Interviewer: A tryptophan closes the chain of our target, a bacterial beta-ketoacyl-[acyl-carrier-protein] synthase III C-terminal domain-containing protein.

The target sequence is MAGREVFKNAVRTMAQAASRALERAGLTADQVDLLVPHQANIRIIEATASHAHIPMERVYVNVDRYGNTSSASIPVALDEARRTGRLQSGMNVLLVTFGAGFTWGAAVLTW

The 76-residue starting minibinder is QPETPEEIVEKAEEEYEKLKKSGKKPVIKVLIVGDDPESEATKELAASVIRAKYGRRKKVALEFSDKGEIILKFYN

The predicted pose of the binder on its target:
């Protein structure tokens, strides 16, 4: 029960933060070239992307490269995406995270 | 030993007054939307943005919007 409620709240909160960050940047979801989420849980990632209207092909997921989520850090994911060509100059990047104590954040930047 | 998100954010806050006095204009602005600018997630996200592309090559200042949201400003 409690774990399922935490999951639902995290997805809703991150999707709302993503939408607000896009609105403040003057962008729509279809203008997002890459969503880079905190990589802790693939089910949260999928649900958040769905609620933010971003297709999974535009979501950076690195759990399959490491077999387990070994890189939970957004800076590591961004550096990997840059080095592999997935993230290039001029792309609109949406970042979403949540943390301890039910905290959350989102940001939009043009790379 | 790597800097904590708190240390990174604090350094950016300290740079604000210097960069404001310089008269330089930022080349990049990033808004951080979160539950609370003092929360762990908000600070980690701000630190992540600072580390990722611009922090090593540009000076960064941190200020707050009129709604209390974090604004990161990057300068050449």
């Amino acid at each position: 029960m409690a774990g399922r409620e935490v999951f639902k709240n995290a997805v809703r909160t991150m999707a709302q933060a993503a939408s607000r960050a896009l609105e403040r940047a003057g962008l729509t979801a279809d203008q997002v070239d890459l969503l880079v989420p905190h990589q802790a849980n693939i089910r949260i990632i999928e649900a958040t992307a769905s609620h933010a209207h971003i297709p999974m092909e535009r979501v950076y997921v690195n759990v399959d490269r490491y077999g387990n989520t070994s890189s939970a850090s957004i800076p590591v994911a961004l550096d990997e995406a840059r080095r592999t060509g997935r993230l290039q100059s001029g792309m609109n990047v949406l970042l979403v995270t949540f943390g301890a104590g039910f905290t959350w954040g989102a940001a939009v930047l043009t790379w | 030993q790597p800097e904590t998100p708190e240390e990174i954010v604090e350094k950016a806050e300290e740079e604000y007054e210097k960069l404001k006095k310089s008269g330089k204009k930022p080349v990049i602005k990033v808004l951080i939307v979160g539950d609370d600018p003092e929360s762990e997630a908000t600070k980690e996200l701000a630190a992540s943005v600072i580390r990722a592309k611009y922090g090593r090559r540009k000076k960064v200042a941190l200020e707050f919007s009129d709604k209390g949201e974090i604004i990161l400003k990057f300068y050449n």

How do they meet?

Designer: Nothing here has been made or tested, so structures and binding effects alike are predictions. That tryptophan, the target's W111, touches the binder's second helix, which also covers a largely nonpolar surface. The binder's first strand and the following loop form backbone hydrogen bonds with the target's A106 and W104.

Interviewer: Does L31F + E40L + L45V gain or lose affinity compared with the starting design?

Designer: It is predicted to lose a great deal, with no reliable pose. Originally, the binder's L31 rests against the target's R24, E40 grazes A100 and T103, and L45 covers L95, T97 and G105 through A107. Valine may underfill that patch, but the three mutations can't be judged separately.

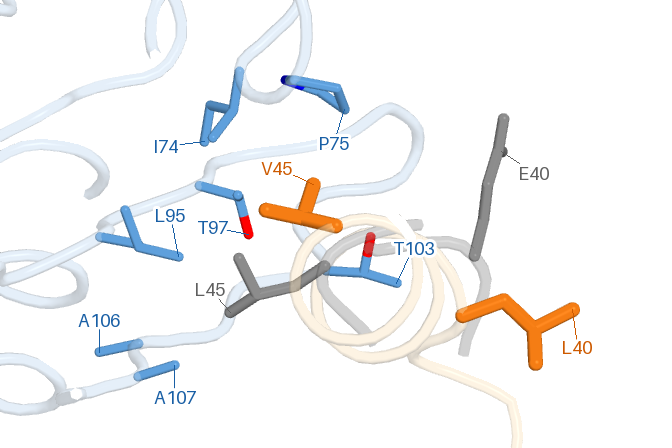
L45V and E40L near the target's L95, T97 and T103, with old side chains gray, new ones orange and target residues blue. In every panel, a dashed line is a polar contact in that particular model; the text goes by what most predictions agree on, which may be fewer bonds.

Interviewer: Does L45M + S48D + K53A make it bind better?

Designer: No, predicted binding is worse and the placement uncertain. Besides changing L45, this puts a charge on binder position 48, which faced the target's nonpolar I74 and P75. It also removes the lysine that lay against W111 and hydrogen-bonded to its backbone. Any of these could contribute.

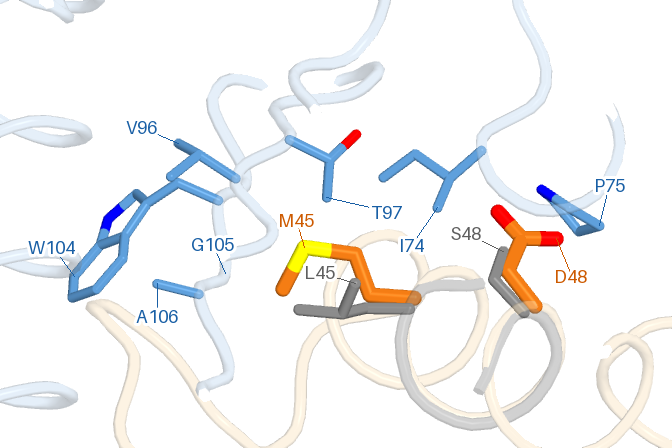
L45M and S48D near the target's I74, P75 and T97, with the mutant laid onto the earlier pose.

Interviewer: Should V30Y + A41L + V49I + E69R be avoided?

Designer: Yes, predicted binding drops, and no dependable pose emerges. Three binder side chains grow: V30 at the fringe of the target's A107 to L109, A41 against F98, T103 and W104, and V49 against L109. Arginine also replaces E69, the salt-bridge partner of the target's R24. Crowding and repulsion are both plausible.

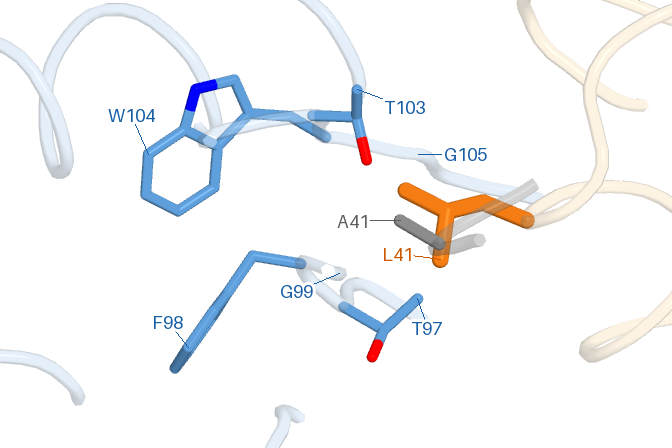
A41L beside the target's F98, T103 and W104.

Interviewer: What does L45N alone do to affinity?

Designer: The predicted loss is large, and the binder has no convincing pose. Leucine reaches from the second helix onto the target's strands around L95 and A107. Asparagine is similar in size but polar, so I infer that this patch needs a greasy partner.

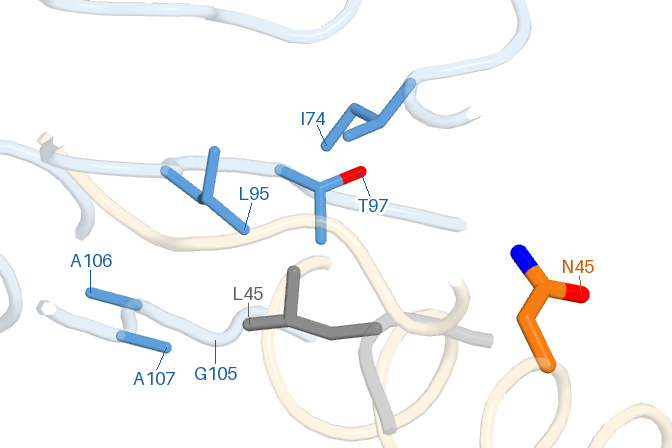
L45N near the target's L95, T97 and A107, with the mutant laid onto the earlier pose.

Interviewer: Does I32W + G34T + E40L + S48W improve binding?

Designer: No, predicted binding is far worse, with no trustworthy placement. The binder's I32 and G34 only skim the target's W104 to A107 stretch, E40 is peripheral, and S48 meets I74 and P75. Two tryptophans may be too bulky here, though no single mutation is isolated.

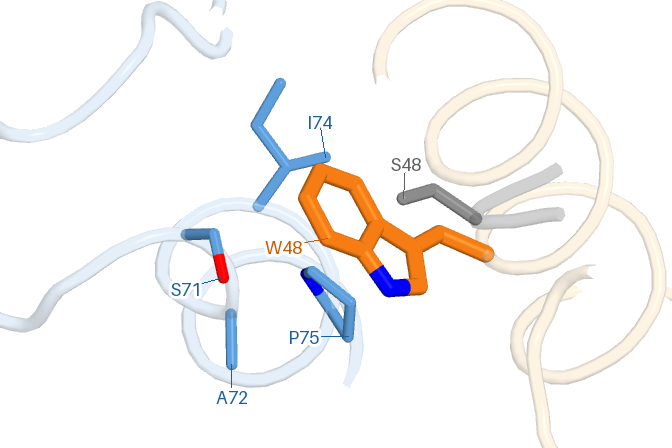
S48W beside the target's I74 and P75.

Interviewer: Is S39M + A41V + L45Y + E69D one to avoid?

Designer: Yes, predicted binding falls and the pose is unresolved. The binder's S39 and A41 both touched the target's T103, and both grow. Tyrosine puts a large ring in the leucine's place, while aspartate shortens the reach toward R24. I suspect the tyrosine, but can't separate it from the rest.

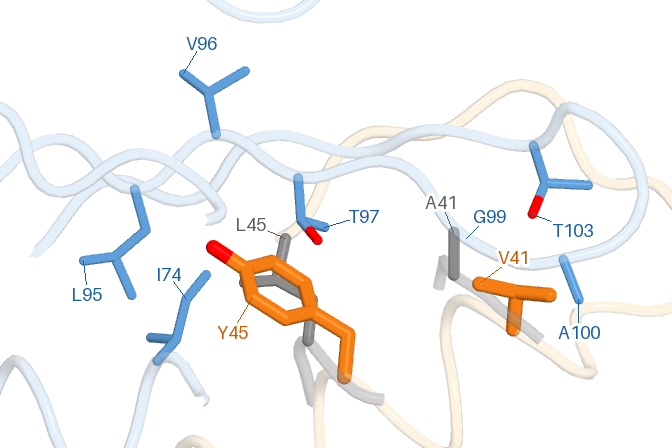
L45Y and A41V near the target's L95, T97 and T103.

Interviewer: Does K67Q gain or lose affinity?

Designer: Neither; predicted affinity is conserved, so we keep the starting design. The binder's loop lysine sits near the target's similarly charged R24. Glutamine removes that repulsion and hydrogen-bonds to R20, but these probably exposed contacts seem to count for little.

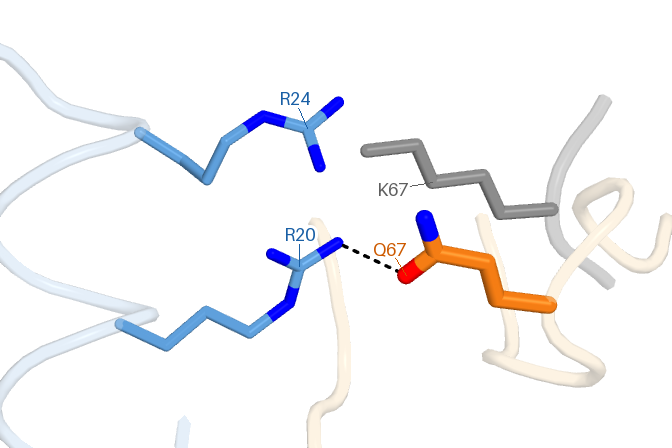
K67Q near the target's R20 and R24.

Interviewer: Does A41V by itself make it bind better?

Designer: Yes, predicted binding goes up, making this the best design so far. Valine keeps the target's T103 and W104 and reaches T97 and G99, giving up F98 and a backbone hydrogen bond to T103. Elsewhere, the binder's V33 gains W104 while L45 loses A107. A modestly larger side chain probably fills the space better, a benefit the accompanying mutations may have masked earlier.

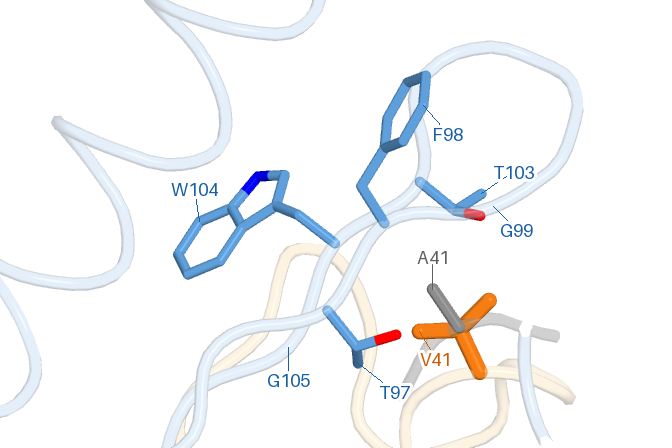
A41V among the target's T97, G99, T103 and W104.

Interviewer: Should G34S be avoided?

Designer: No, it boosts predicted binding and is carried forward. Glycine, in the binder's first strand, hardly meets the target's W104 and G105. Serine hydrogen-bonds to the W104 backbone, although V41 loses touch with T103. That bond may help, and serine may also steady the strand.

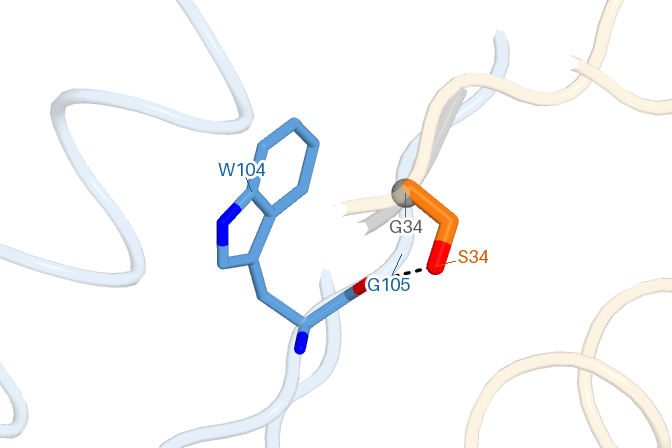
G34S beside the target's W104 and G105.

Interviewer: How does R56E compare with the best design so far?

Designer: Predicted affinity is about the same, so it isn't kept. Neither side chain at this position in the binder's second helix makes lasting contact with the target. The S34 hydrogen bond disappears without evident cost, which cautions against crediting it too much.

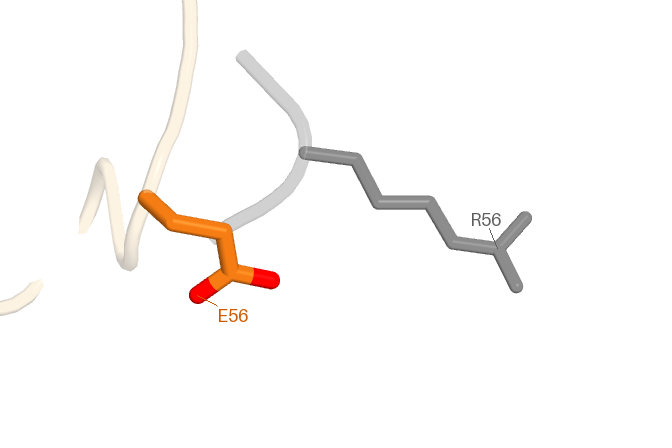
R56E, with the old binder laid onto the new pose and no target residue close enough to draw.

Interviewer: Does V49I tighten binding?

Designer: No, predicted binding stays about the same, and valine remains. The binder's V49 touches the target's L109, and isoleucine extends to L95 as well. The extra carbon appears to fit without adding much.

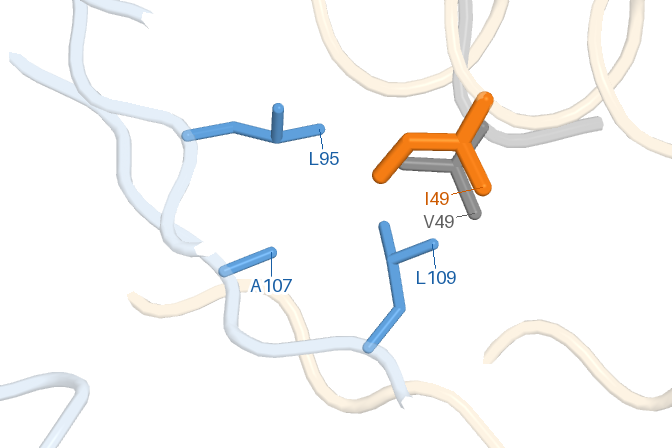
V49I near the target's L95, A107 and L109.

Interviewer: Should we steer clear of E69Q?

Designer: Not necessarily; it's predicted to be neutral, and isn't adopted. E69, on the binder's third strand, forms salt bridges with the target's R20 and R24, whereas glutamine only brushes R24. The binder's K67 also no longer sits close to R24, so lost attraction and relieved repulsion may offset each other.

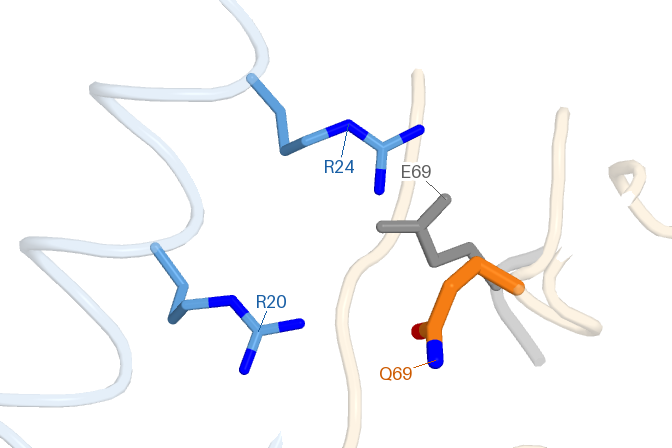
E69Q near the target's R20 and R24.

Interviewer: Does V9F + V30A + G55A + R56E gain or lose affinity?

Designer: It gains predicted affinity and becomes the best design so far. Binder position 9 stays off the interface, A30 retains the target's L109, A55 just reaches R82, and E56 now hydrogen-bonds to W111. The binder's L31 gains backbone pairing with V108, and I32 and L45 meet A107, while S34 loses its bond, V41 loses T97 and V49 loosens from L109. Perhaps the smaller A30 lets the strand settle closer, but the credit belongs to the group, and R56E alone was neutral.

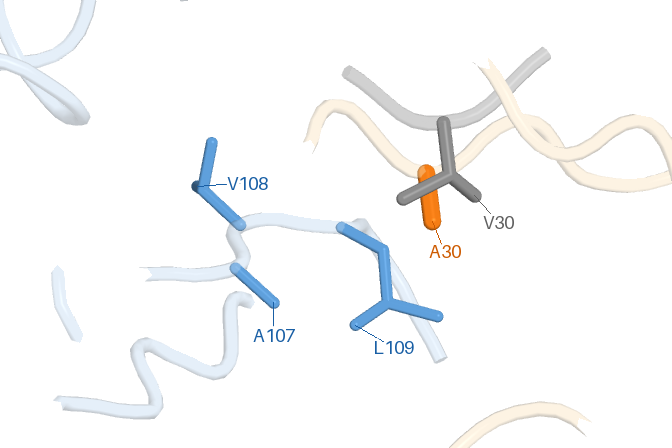
V30A beside the target's A107, V108 and L109.

Interviewer: Does V49I + A61G + F64K improve on that?

Designer: Yes, predicted binding rises, and all three are kept. Either residue at binder position 49 only skirts the target's L78, L95, A107 and L109. Positions 61 and 64, on the second strand, have no persistent target contact before or after. E56 now also nestles against W111, but the contacts don't really explain the gain.

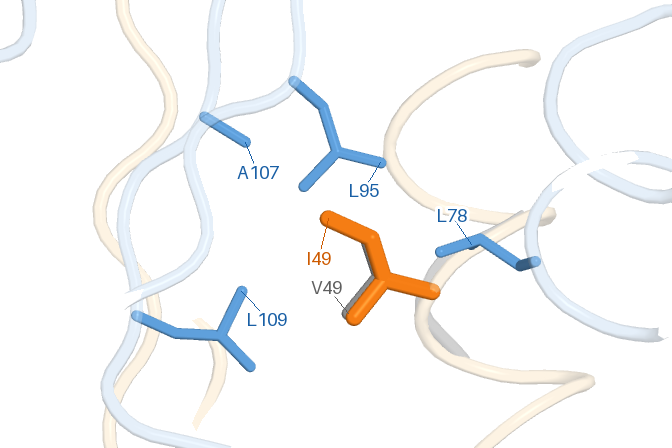
V49I near the target's L78, L95, A107 and L109.

Interviewer: Should I49M + E56Q + E69N be avoided?

Designer: Yes, predicted binding drops sharply. Methionine actually makes fuller contact with the target's L95, A107 and L109. However, Q56 gives up the glutamate's salt bridge to R82 and hydrogen bond to W111, and N69 gives up the bridge to R24. Since E69Q was tolerated earlier, I suspect position 56 or the loss of both charges together, though methionine isn't cleared.

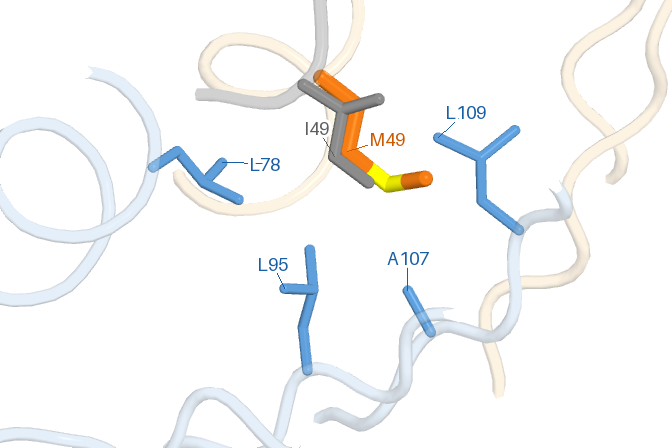
I49M among the target's L78, L95, A107 and L109.

Interviewer: What happens to affinity with D35I + L45E + I49V?

Designer: It is predicted to fall steeply, leaving no credible pose. The binder's D35 lay against the target's T103 and W104 and hydrogen-bonded to the W104 backbone, which isoleucine's side chain cannot do. Position 49 loses a little bulk at a light contact. Glutamate at 45 would bury a charge, a likely penalty given L45N.

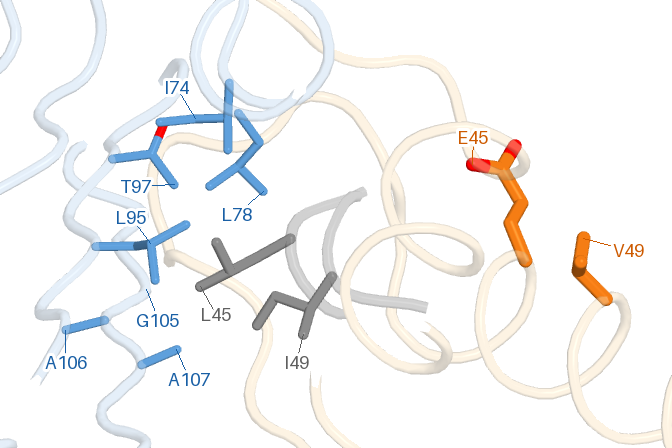
L45E and I49V near the target's L95, A107 and L109, with the mutant laid onto the earlier pose.

Interviewer: Does E69Y make it bind better?

Designer: No, predicted binding is essentially unchanged, so glutamate stays. Tyrosine still lies against the target's R24, replacing the salt bridge with a hydrogen bond, and the binder's L31 gains contact with V108. This arginine seems to accept different partners.

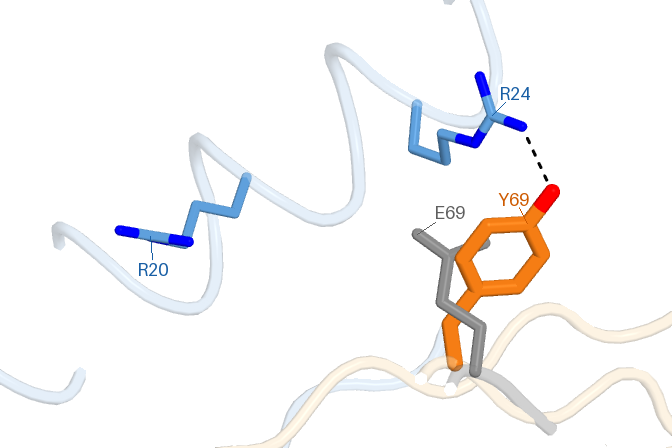
E69Y near the target's R20 and R24.

Interviewer: Which design comes out best overall?

Designer: The one carrying V9F + V30A + G34S + A41V + V49I + G55A + R56E + A61G + F64K. It is predicted to bind far better than the start, with a confidently modelled interface.

Its sequence is QPETPEEIFEKAEEEYEKLKKSGKKPVIKALIVSDDPESEVTKELAASIIRAKYAERKKVGLEKSDKGEIILKFYN

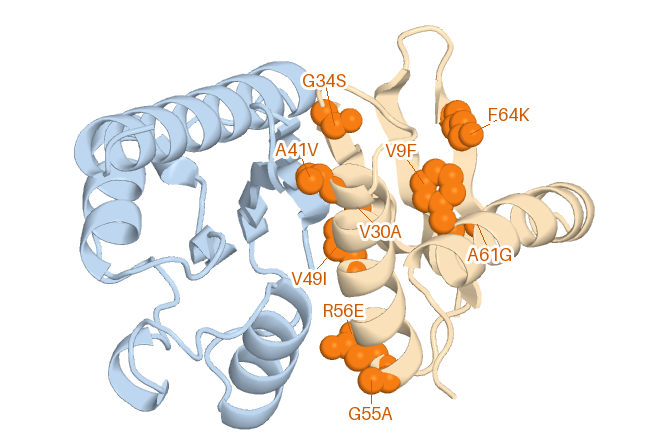
The final complex, with the target pale blue, the binder pale orange and side chains that differ from the start as orange spheres.

Interviewer: So what does this target want from a binder?

Designer: The predictions favor backbone pairing from the binder's L31, V33 and D35 to the target's V108, A106 and W104, with alanine at 30 and serine at 34. From the helix, they favor leucine at 45 over L95, T97 and G105 through A107, and valine at 41 beside W104. Around the target's W111, the best design places A52, K53 and E56, the glutamate also pairing with R82.

Binder positions 67 and 69 tolerate some substitution, and 49 accepts valine or isoleucine. The clearest thing to avoid is a polar side chain at 45. Bulk or charge at 48 and removing both acids at 56 and 69 also look unfavorable, though that evidence comes only from combined mutations.